A single arginine, carried on a strand, is the most distinctive residue of the site described here, which belongs to the HTH HARE-type domain-containing protein from Nocardioides. The rest of the site is mostly helical and mixes oily, polar and acidic residues. The binder was a nanobody of 114 residues. Both the structures and the binding outcomes below were computed by structure prediction; none was measured.

Target sequence: MPMPPPNPTTDGRSDPQTRHEVQQVVRALREEGPAPVTRLEEVLGARFWDDGRFEHAVAVALTEGLVRRGTDGALASS

Starting nanobody sequence: QVQLVESGGGLVQAGGSLRLSCAASGSIENADLTGWYRQAPGKQRELVAAIVIGLRPVYADSVKGRFTLSRDNAKNTVYLQMNSLKPEDTAVYYCNVNIGTQYWGQGTQVTVSS

The predicted pose of the binder on its target:
């Protein structure tokens, strides 16, 4: 069922790695509060993630409405 | 308030190329996210490529090296250059822009035949 954004209630064809990574991003922001992306990279050790996985997780989190970007440019959990 | 119009989809043979365009009715320069998702029948919509402000462009593993995302801010347009197309790239491709609110295009069909 295509709905924008991606439907989190789909039939279990979700990528478990992506779900885990997105949850880590959201949890980090809940614990940190609003933070610039550079702080989020530090907290999550993004440099140790496989190439592109952190960026992918942030993109998915934004698309799913789990993370937002404020007018000051900081990311925050929704 | 922002309208997104995709174009450039179609039928193409495996190994071929297509260029998708997404024209926005307003500025996308400061969008939090600008990118493309795709959804094949019976599958969950997946991210293909995106520019997240402050981060490097991201691509799905299945398209790295074959697809290139670009943006022309003066034209408020996002492009997806798709090279070396494979049958598994067959899907409806959706433009997605986040400017505090999520905006989606209506999609453009890409069909890659063997």
């Amino acid at each position: 069922m295509p709905m924008p954004p991606p439907n989190p209630t789909t039939d279990g064809r979700s990528d478990p790695q992506t779900r885990h990574e997105v949850q880590q991003v959201v949890r980090a922001l809940r614990e940190e509060g609003p933070a610039p992306v550079t702080r989020l990279e530090e907290v999550l050790g993004a440099r140790f993630w496989d190439d592109g996985r952190f960026e992918h997780a942030v993109a998915v989190a934004l698309t799913e409405g789990l993370v937002r970007r404020g007018t000051d440019g900081a990311l925050a959990s929704s | 308030q922002v309208q997104l119009v995709e174009s450039g989809g179609g039928l193409v043979q495996a190994g071929g190329s297509l260029r998708l365009s997404c024209a926005a009715s307003g500025s996308i320069e400061n969008a939090d996210l600008t990118g493309w998702y795709r959804q094949a029948p019976g599958k969950q919509r997946e991210l293909v490529a995106a520019i997240v402000i402050g981060l490097r462009p991201v691509y799905a593993d299945s398209v790295k090296g074959r697809f290139t995302l670009s943006r022309d801010n003066a034209k408020n347009t996002v492009y997806l250059q798709m090279n070396s197309l494979k049958p598994e790239d067959t899907a409806v491709y959706y433009c997605n822009v986040n400017i505090g609110t999520q905006y989606w295009g209506q999609g453009t069909q890409v069909t890659v035949s063997s």

Residues are numbered sequentially along each chain. In the starting model, the nanobody's Asp32 (CDR1) formed a salt bridge with the target's Arg69, and Ile53 (CDR2) rested against the same arginine. Leu33 (CDR1) and Val52 (CDR2) covered the target's Ala59 and Leu62. Leu55 (CDR2) sat among the target's Val37, Phe54, Glu55 and Val58, while its neighbor Arg56 formed salt bridges with the target's Asp51 and Glu55. The nanobody's own Val58 touched the target's Glu55 and His56. In CDR3, Asn96, Asn98 and Gln102 hydrogen-bonded around the target's Leu62 and Thr63. This design served as the first baseline.

The first candidate carried Leu33→Ile in CDR1, where the leucine had touched the target's Ala59 and Leu62. It is expected to be a weaker binder, so the baseline was kept. Ile33 still met Ala59 but lost Leu62. The two side chains are equally oily, so the difference in shape was probably what mattered.

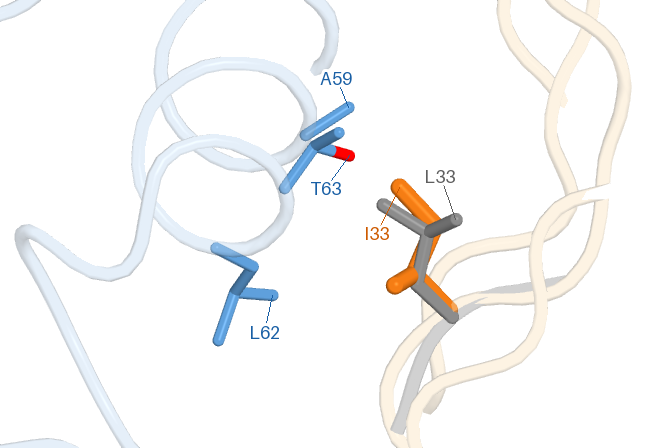
Leu33→Ile beside the target's Ala59, Leu62 and Thr63, with the old side chain in gray, the new one in orange and the target's residues in blue. Dashes in these pictures mark polar contacts in a single prediction; the discussion ignores those that don't recur across predictions.

The next candidate combined Leu33→Asn with Val52→Thr, at two positions that both lay against the target's Ala59 and Leu62. The pair is expected to reduce affinity greatly, and the baseline stood. The model no longer placed the binder reliably. Putting polar side chains against an oily patch is a likely reason, though the two substitutions could not be separated.

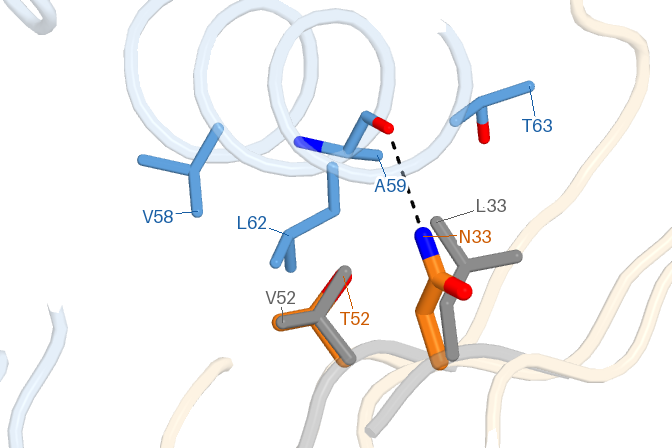
Leu33→Asn and Val52→Thr near the target's Val58, Ala59, Leu62 and Thr63.

Two neighboring CDR2 substitutions followed: Ile53→Val, where the isoleucine had rested on the target's Arg69, and Gly54→Asp, where the glycine had only grazed the target's Val37. Predicted affinity was essentially unchanged, and the baseline was retained. Val53 kept the Arg69 contact, and Asp54 formed a new salt bridge with that arginine. Because Asp32 already paired with Arg69, a second acid may have added little.

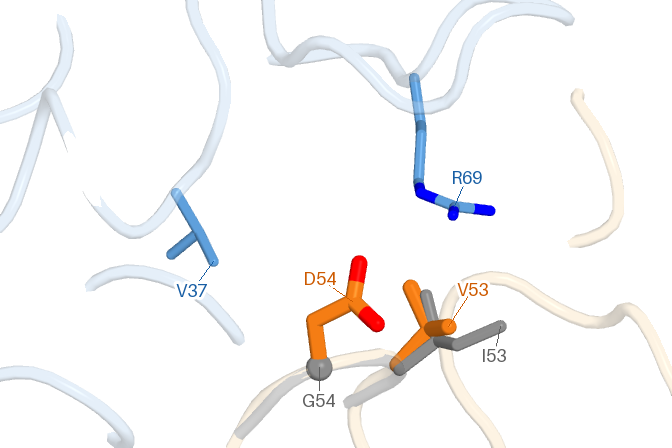
Ile53→Val and Gly54→Asp near the target's Val37 and Arg69.

Thr101→Gly was then tested in CDR3, at a position with no steady contact with the target. The candidate is expected to bind about as well as the baseline, which was not replaced. Gly101 made no steady contact either, which fits a position that lies off the interface.

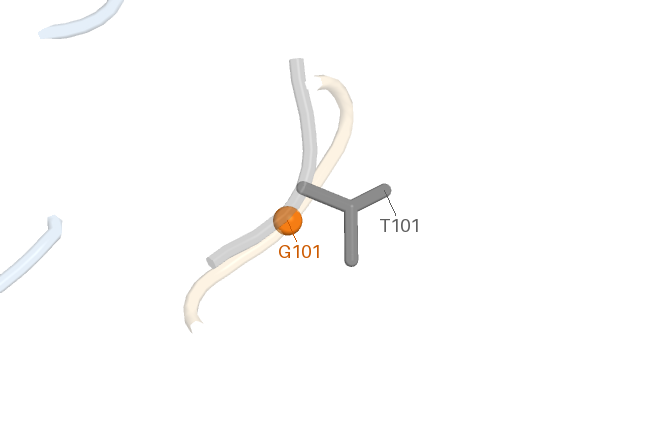
Thr101→Gly, with no target residue close enough to be drawn.

Asp32→His altered the CDR1 residue that both touched the target's Arg69 and formed a salt bridge with it. This candidate is expected to be a weaker binder, and the baseline remained in place. His32 still touched Arg69, but the salt bridge was gone. Loss of the negative charge opposite a positive one is the probable cause.

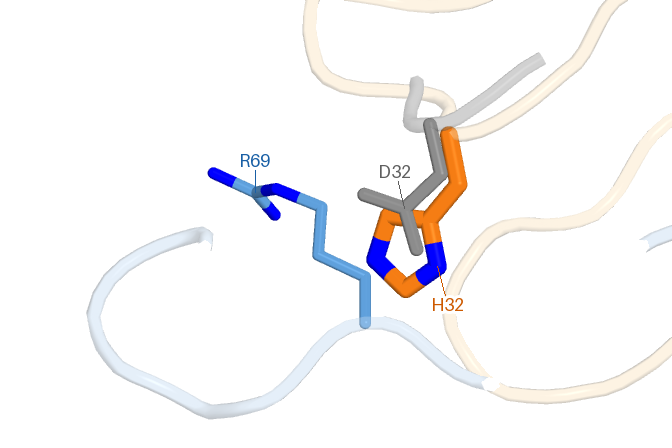
Asp32→His facing the target's Arg69.

Leu33→Ile returned, now paired with Val58→Phe in CDR2; the original residues had touched the target's Ala59 and Leu62, and its Glu55 and His56, respectively. Together they are expected to reduce affinity, leaving the baseline as it was. Ile33 again met only Ala59, while Phe58 kept both of valine's contacts. The backbone of Asn30 gained a hydrogen bond to Arg69, and Lys64 a salt bridge with Asp51, yet neither gain rescued the candidate. Ile33 alone had already been unfavorable, so the share owed to Phe58 is unclear.

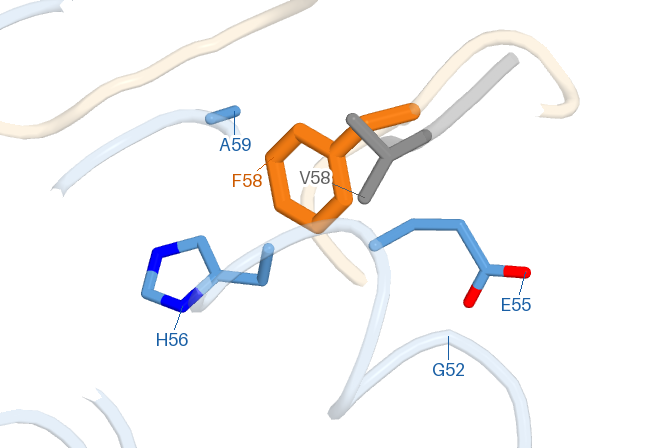
Val58→Phe near the target's Gly52, Glu55, His56 and Ala59.

Val52→Ala and Gly54→Ser were combined next. Val52 had covered the target's Ala59 and Leu62, and Gly54 had come only marginally near its Val37. No real change in affinity is expected, and the baseline was kept. The smaller Ala52 lost Leu62, and Ser54 did no more than glycine had. Meanwhile Leu33 reached Thr63, and Ile53 reached Leu62 and Leu75; these new contacts may have offset the loss.

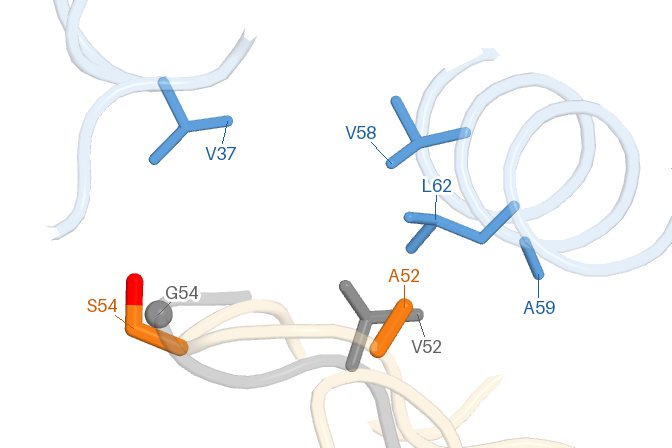
Val52→Ala and Gly54→Ser near the target's Val37, Val58, Ala59 and Leu62.

A further CDR2 pair was Leu55→Asn and Arg56→Asn. Leu55 had been surrounded by the target's Val37, Phe54, Glu55 and Val58, and Arg56 had bridged to its Asp51 and Glu55. The candidate is expected to be a much weaker binder, so the baseline held. No dependable placement emerged from the model. The pair removed an oily side chain and a positive charge together, and either loss could have contributed.

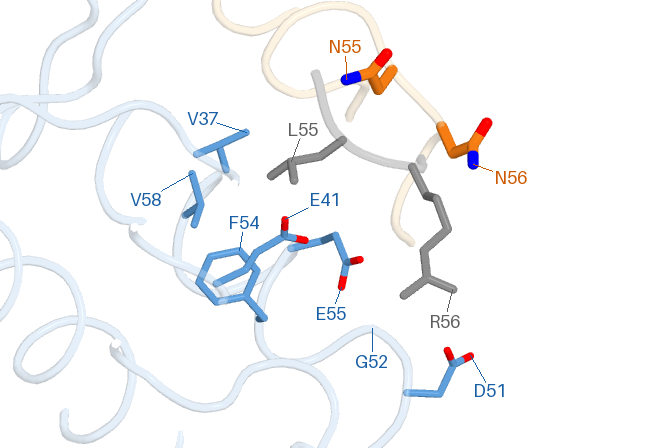
Leu55→Asn and Arg56→Asn, laid onto the earlier design's pose, near the target's Val37, Glu41, Asp51, Gly52, Phe54, Glu55 and Val58.

Val58→Ile was then joined to Gln102→Arg. Val58 had touched the target's Glu55 and His56; Gln102, in CDR3, had hydrogen-bonded to the backbone of Leu62 and lain against Thr63. A large loss of affinity is expected, and the baseline was unchanged. The binder's position became uncertain in the model. The bulk and charge of Arg102 may have been poorly tolerated, but the effect of Ile58 was not isolated.

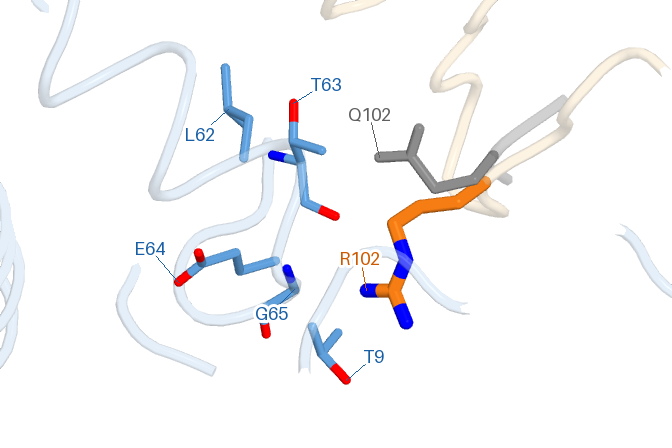
Gln102→Arg near the target's Thr9, Leu62, Thr63, Glu64 and Gly65.

Val58→Leu was tried alone, replacing the valine that touched the target's Glu55 and His56. It is expected to reduce affinity, and the baseline was retained. Leu58 kept both contacts, and the backbone of Asn30 even gained a hydrogen bond to Arg69. The contacts therefore do not explain the result.

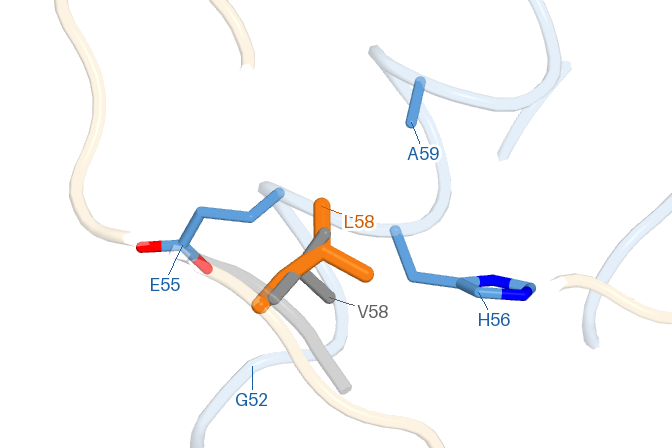
Val58→Leu near the target's Gly52, Glu55, His56 and Ala59.

Ile53→Lys replaced the CDR2 isoleucine that rested on the target's Arg69. This candidate is expected to be a stronger binder and became the new baseline. The backbone of Lys53 hydrogen-bonded to Arg69, while Leu33 gained Thr63, Val52 gained the target's Val58, and the nanobody's Val58 gained Gly52. These added contacts may account for the improvement; the lysine side chain itself showed no clear partner.

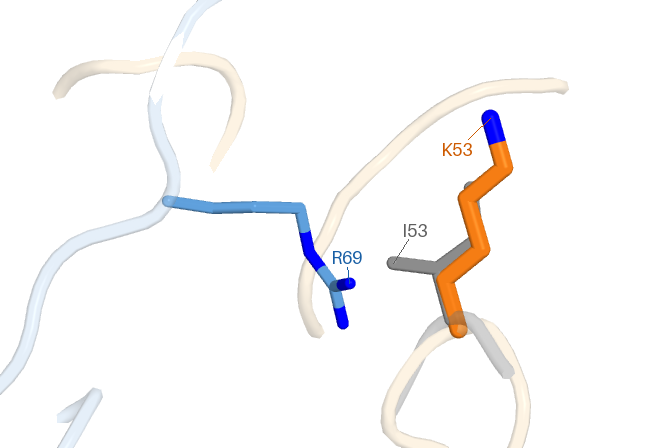
Ile53→Lys near the target's Arg69.

On the Lys53 baseline, Leu33→Ile was combined with Val58→Leu. Leu33 now touched the target's Ala59 and Thr63, and Val58 its Gly52, Glu55 and His56. The pair is expected to be a much weaker binder, and the Lys53 baseline stood. Ile33 met Ala59 and Leu62, and Leu58 kept Glu55 and His56 but not Gly52. Val52 lost the target's Val58 and Leu62, and Asn96 lost its hydrogen bond to Thr63. Those wider losses probably contributed, and each substitution had been unfavorable alone on the earlier baseline.

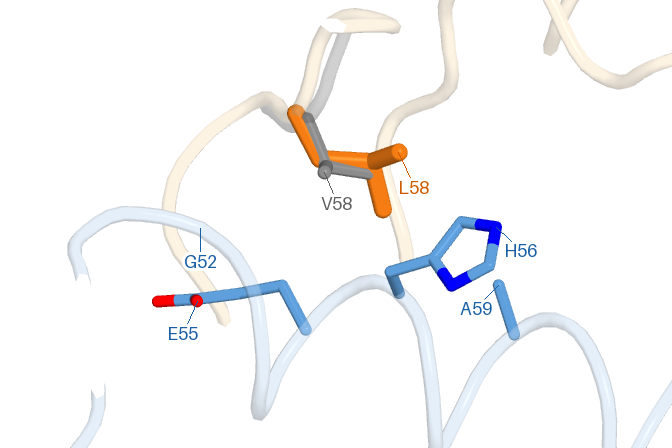
Val58→Leu on the Lys53 baseline, near the target's Gly52, Glu55, His56 and Ala59.

Gly54→Leu and Gln102→Lys came next. Gly54 had made only a marginal approach to the target's Val37, while Gln102 had hydrogen-bonded to the backbone of Leu62 and touched Thr63. Affinity is expected to fall sharply, so the baseline did not change. Leu54 came only marginally near Arg69, and Lys102 shifted its hydrogen bond to the backbone of Thr63. Arg45 gained Pro8, but Leu33 lost Thr63, and Val52 lost the target's Val58 and Leu62. The loss of oily contacts may have outweighed that gain, with neither substitution clearly to blame.

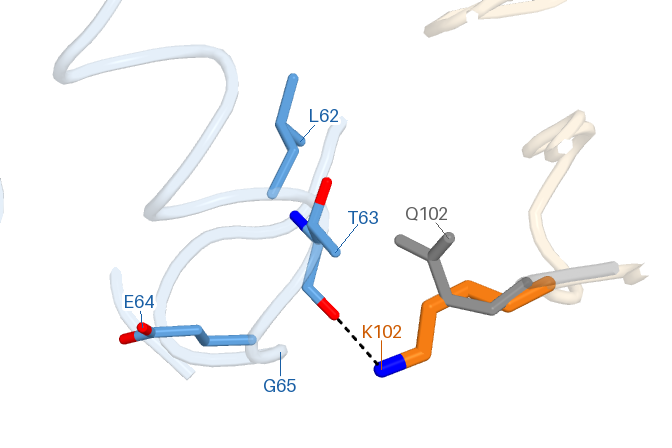
Gln102→Lys near the target's Leu62, Thr63, Glu64 and Gly65.

Arg56→Lys was paired with Thr101→Gly. Arg56 had formed salt bridges with the target's Asp51 and Glu55; Thr101 had no steady partner. The candidate is expected to enhance affinity and was adopted as the baseline, alongside Lys53. Lys56 kept the salt bridge with Asp51 and touched Glu55, preserving a positive charge near two acids. Gly101 remained without contact and had been neutral alone on the first baseline, so Lys56 is the likelier contributor, though this was not isolated.

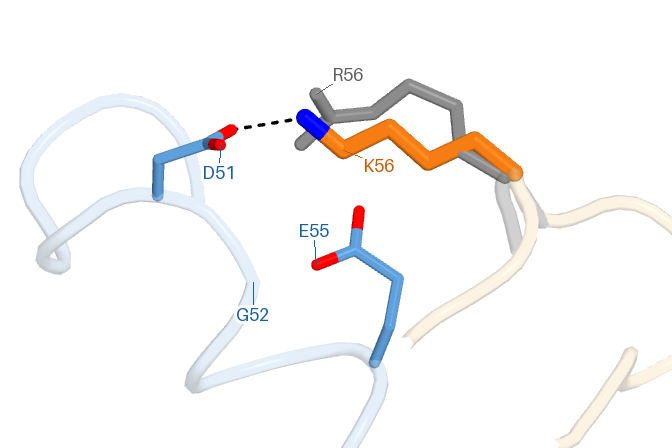
Arg56→Lys near the target's Asp51, Gly52 and Glu55.

Two adjacent CDR1 residues were changed together: Asp32→Ile, which replaced the salt-bridge partner of the target's Arg69, and Leu33→Glu, where the leucine had touched Ala59, Leu62 and Thr63. The result is expected to be a much weaker binder, and the baseline was kept. The model lost its clear placement of the nanobody. The pair removed a useful charge and set an acid in an oily setting, a plausible joint cause.

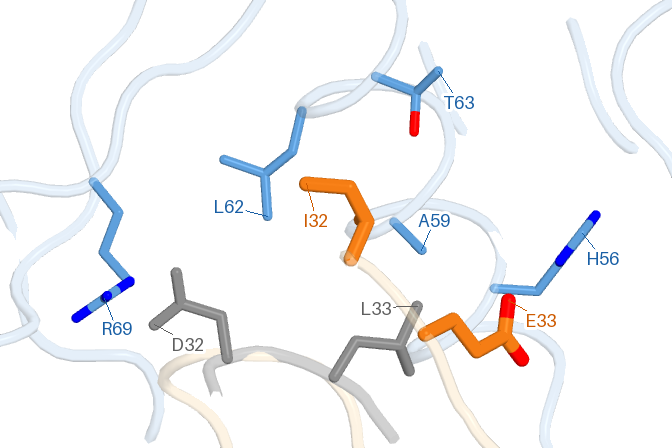
Asp32→Ile and Leu33→Glu near the target's His56, Ala59, Leu62, Thr63 and Arg69.

Val58→Met and Gln102→Asn were then combined. Val58 had touched the target's Gly52, Glu55 and His56; Gln102 had hydrogen-bonded to the backbone of Leu62 and Thr63 and lain against Thr63. Affinity is expected to improve, and both substitutions joined the baseline. Met58 kept Glu55 and His56, and Asn102 kept Thr63, including the hydrogen bond to its backbone. Lys56 also gained a salt bridge with Glu55, which may have helped, but the contacts do not show which substitution mattered more.

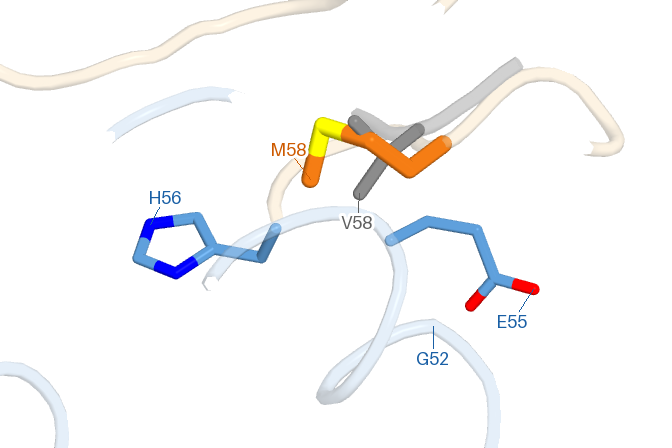
Val58→Met near the target's Gly52, Glu55 and His56.

Pro57→Ala was tested in CDR2, where the proline had no steady contact with the target. Affinity is expected to stay about the same, and the baseline was not replaced. Ala57 likewise found no steady partner, consistent with a minor role for this side chain.

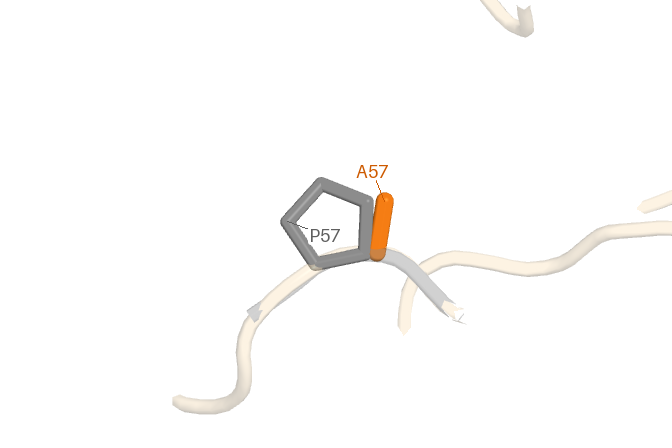
Pro57→Ala, with no target residue close enough to be drawn.

Leu55→Tyr was paired with Asn96→Thr. Leu55 had sat among the target's Val37, Phe54, Glu55 and Val58, and Asn96 had hydrogen-bonded to its Thr63. The candidate is expected to be a far weaker binder, and the baseline stayed. Its placement on the target could not be modelled with assurance. Tyrosine's larger, more polar side chain may have suited leucine's surroundings poorly, but the contribution of Thr96 remains unknown.

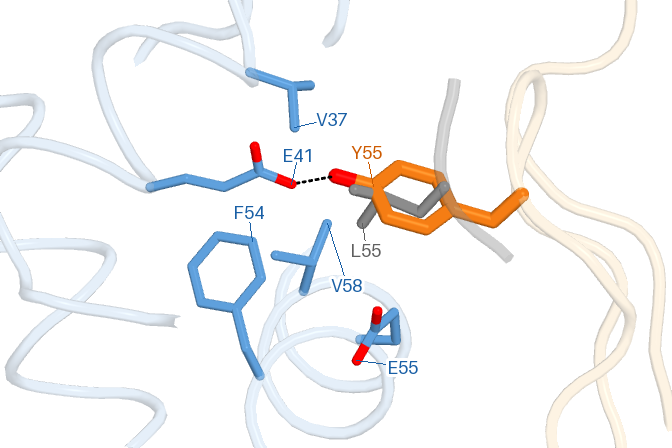
Leu55→Tyr near the target's Val37, Glu41, Phe54, Glu55 and Val58.

The best design overall was therefore the baseline carrying Ile53→Lys, Arg56→Lys, Val58→Met, Thr101→Gly and Gln102→Asn. It is expected to be a much stronger binder than the starting nanobody.

Final nanobody sequence: QVQLVESGGGLVQAGGSLRLSCAASGSIENADLTGWYRQAPGKQRELVAAIVKGLKPMYADSVKGRFTLSRDNAKNTVYLQMNSLKPEDTAVYYCNVNIGGNYWGQGTQVTVSS

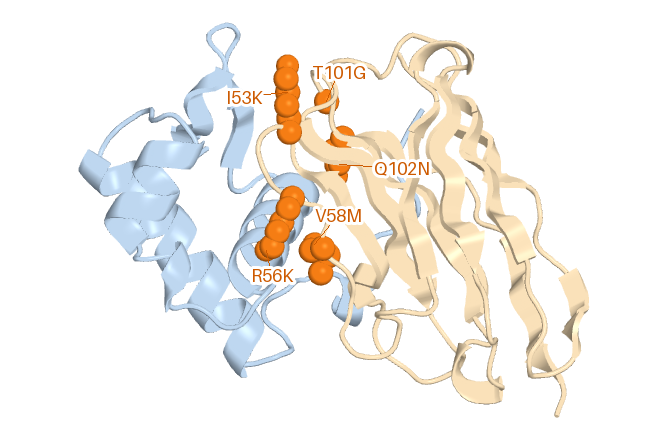
The whole final complex, with the target in pale blue, the nanobody in pale orange and the side chains that differ from the start as orange spheres.

The predictions favor a binder that places an acid opposite the target's Arg69, as Asp32 did; histidine there was weaker. They favor leucine at position 33, against Ala59, Leu62 and Thr63, since isoleucine was unfavorable alone and polar or acidic replacements failed in pairs. Leucine is also the safest choice at 55, among Val37, Phe54, Glu55 and Val58, although asparagine and tyrosine were tested there only alongside other changes. Position 52 tolerated alanine in one pair, so a small oily residue appears sufficient.

Near the target's Asp51 and Glu55, position 56 calls for a positive charge, with lysine probably at least as good as arginine. Lysine was favored at 53, where the backbone bonded to Arg69. At 58, methionine is the predicted choice, supported only in combination with Asn102, while leucine was unfavorable; oiliness alone is thus a poor guide there. At 102, a short, uncharged, polar asparagine beside Thr63 looks preferable to arginine or lysine, again judged only from pairs. Asn96, which bonds to Thr63, is best left alone until it is tested singly. Positions 57 and 101 appear to matter little.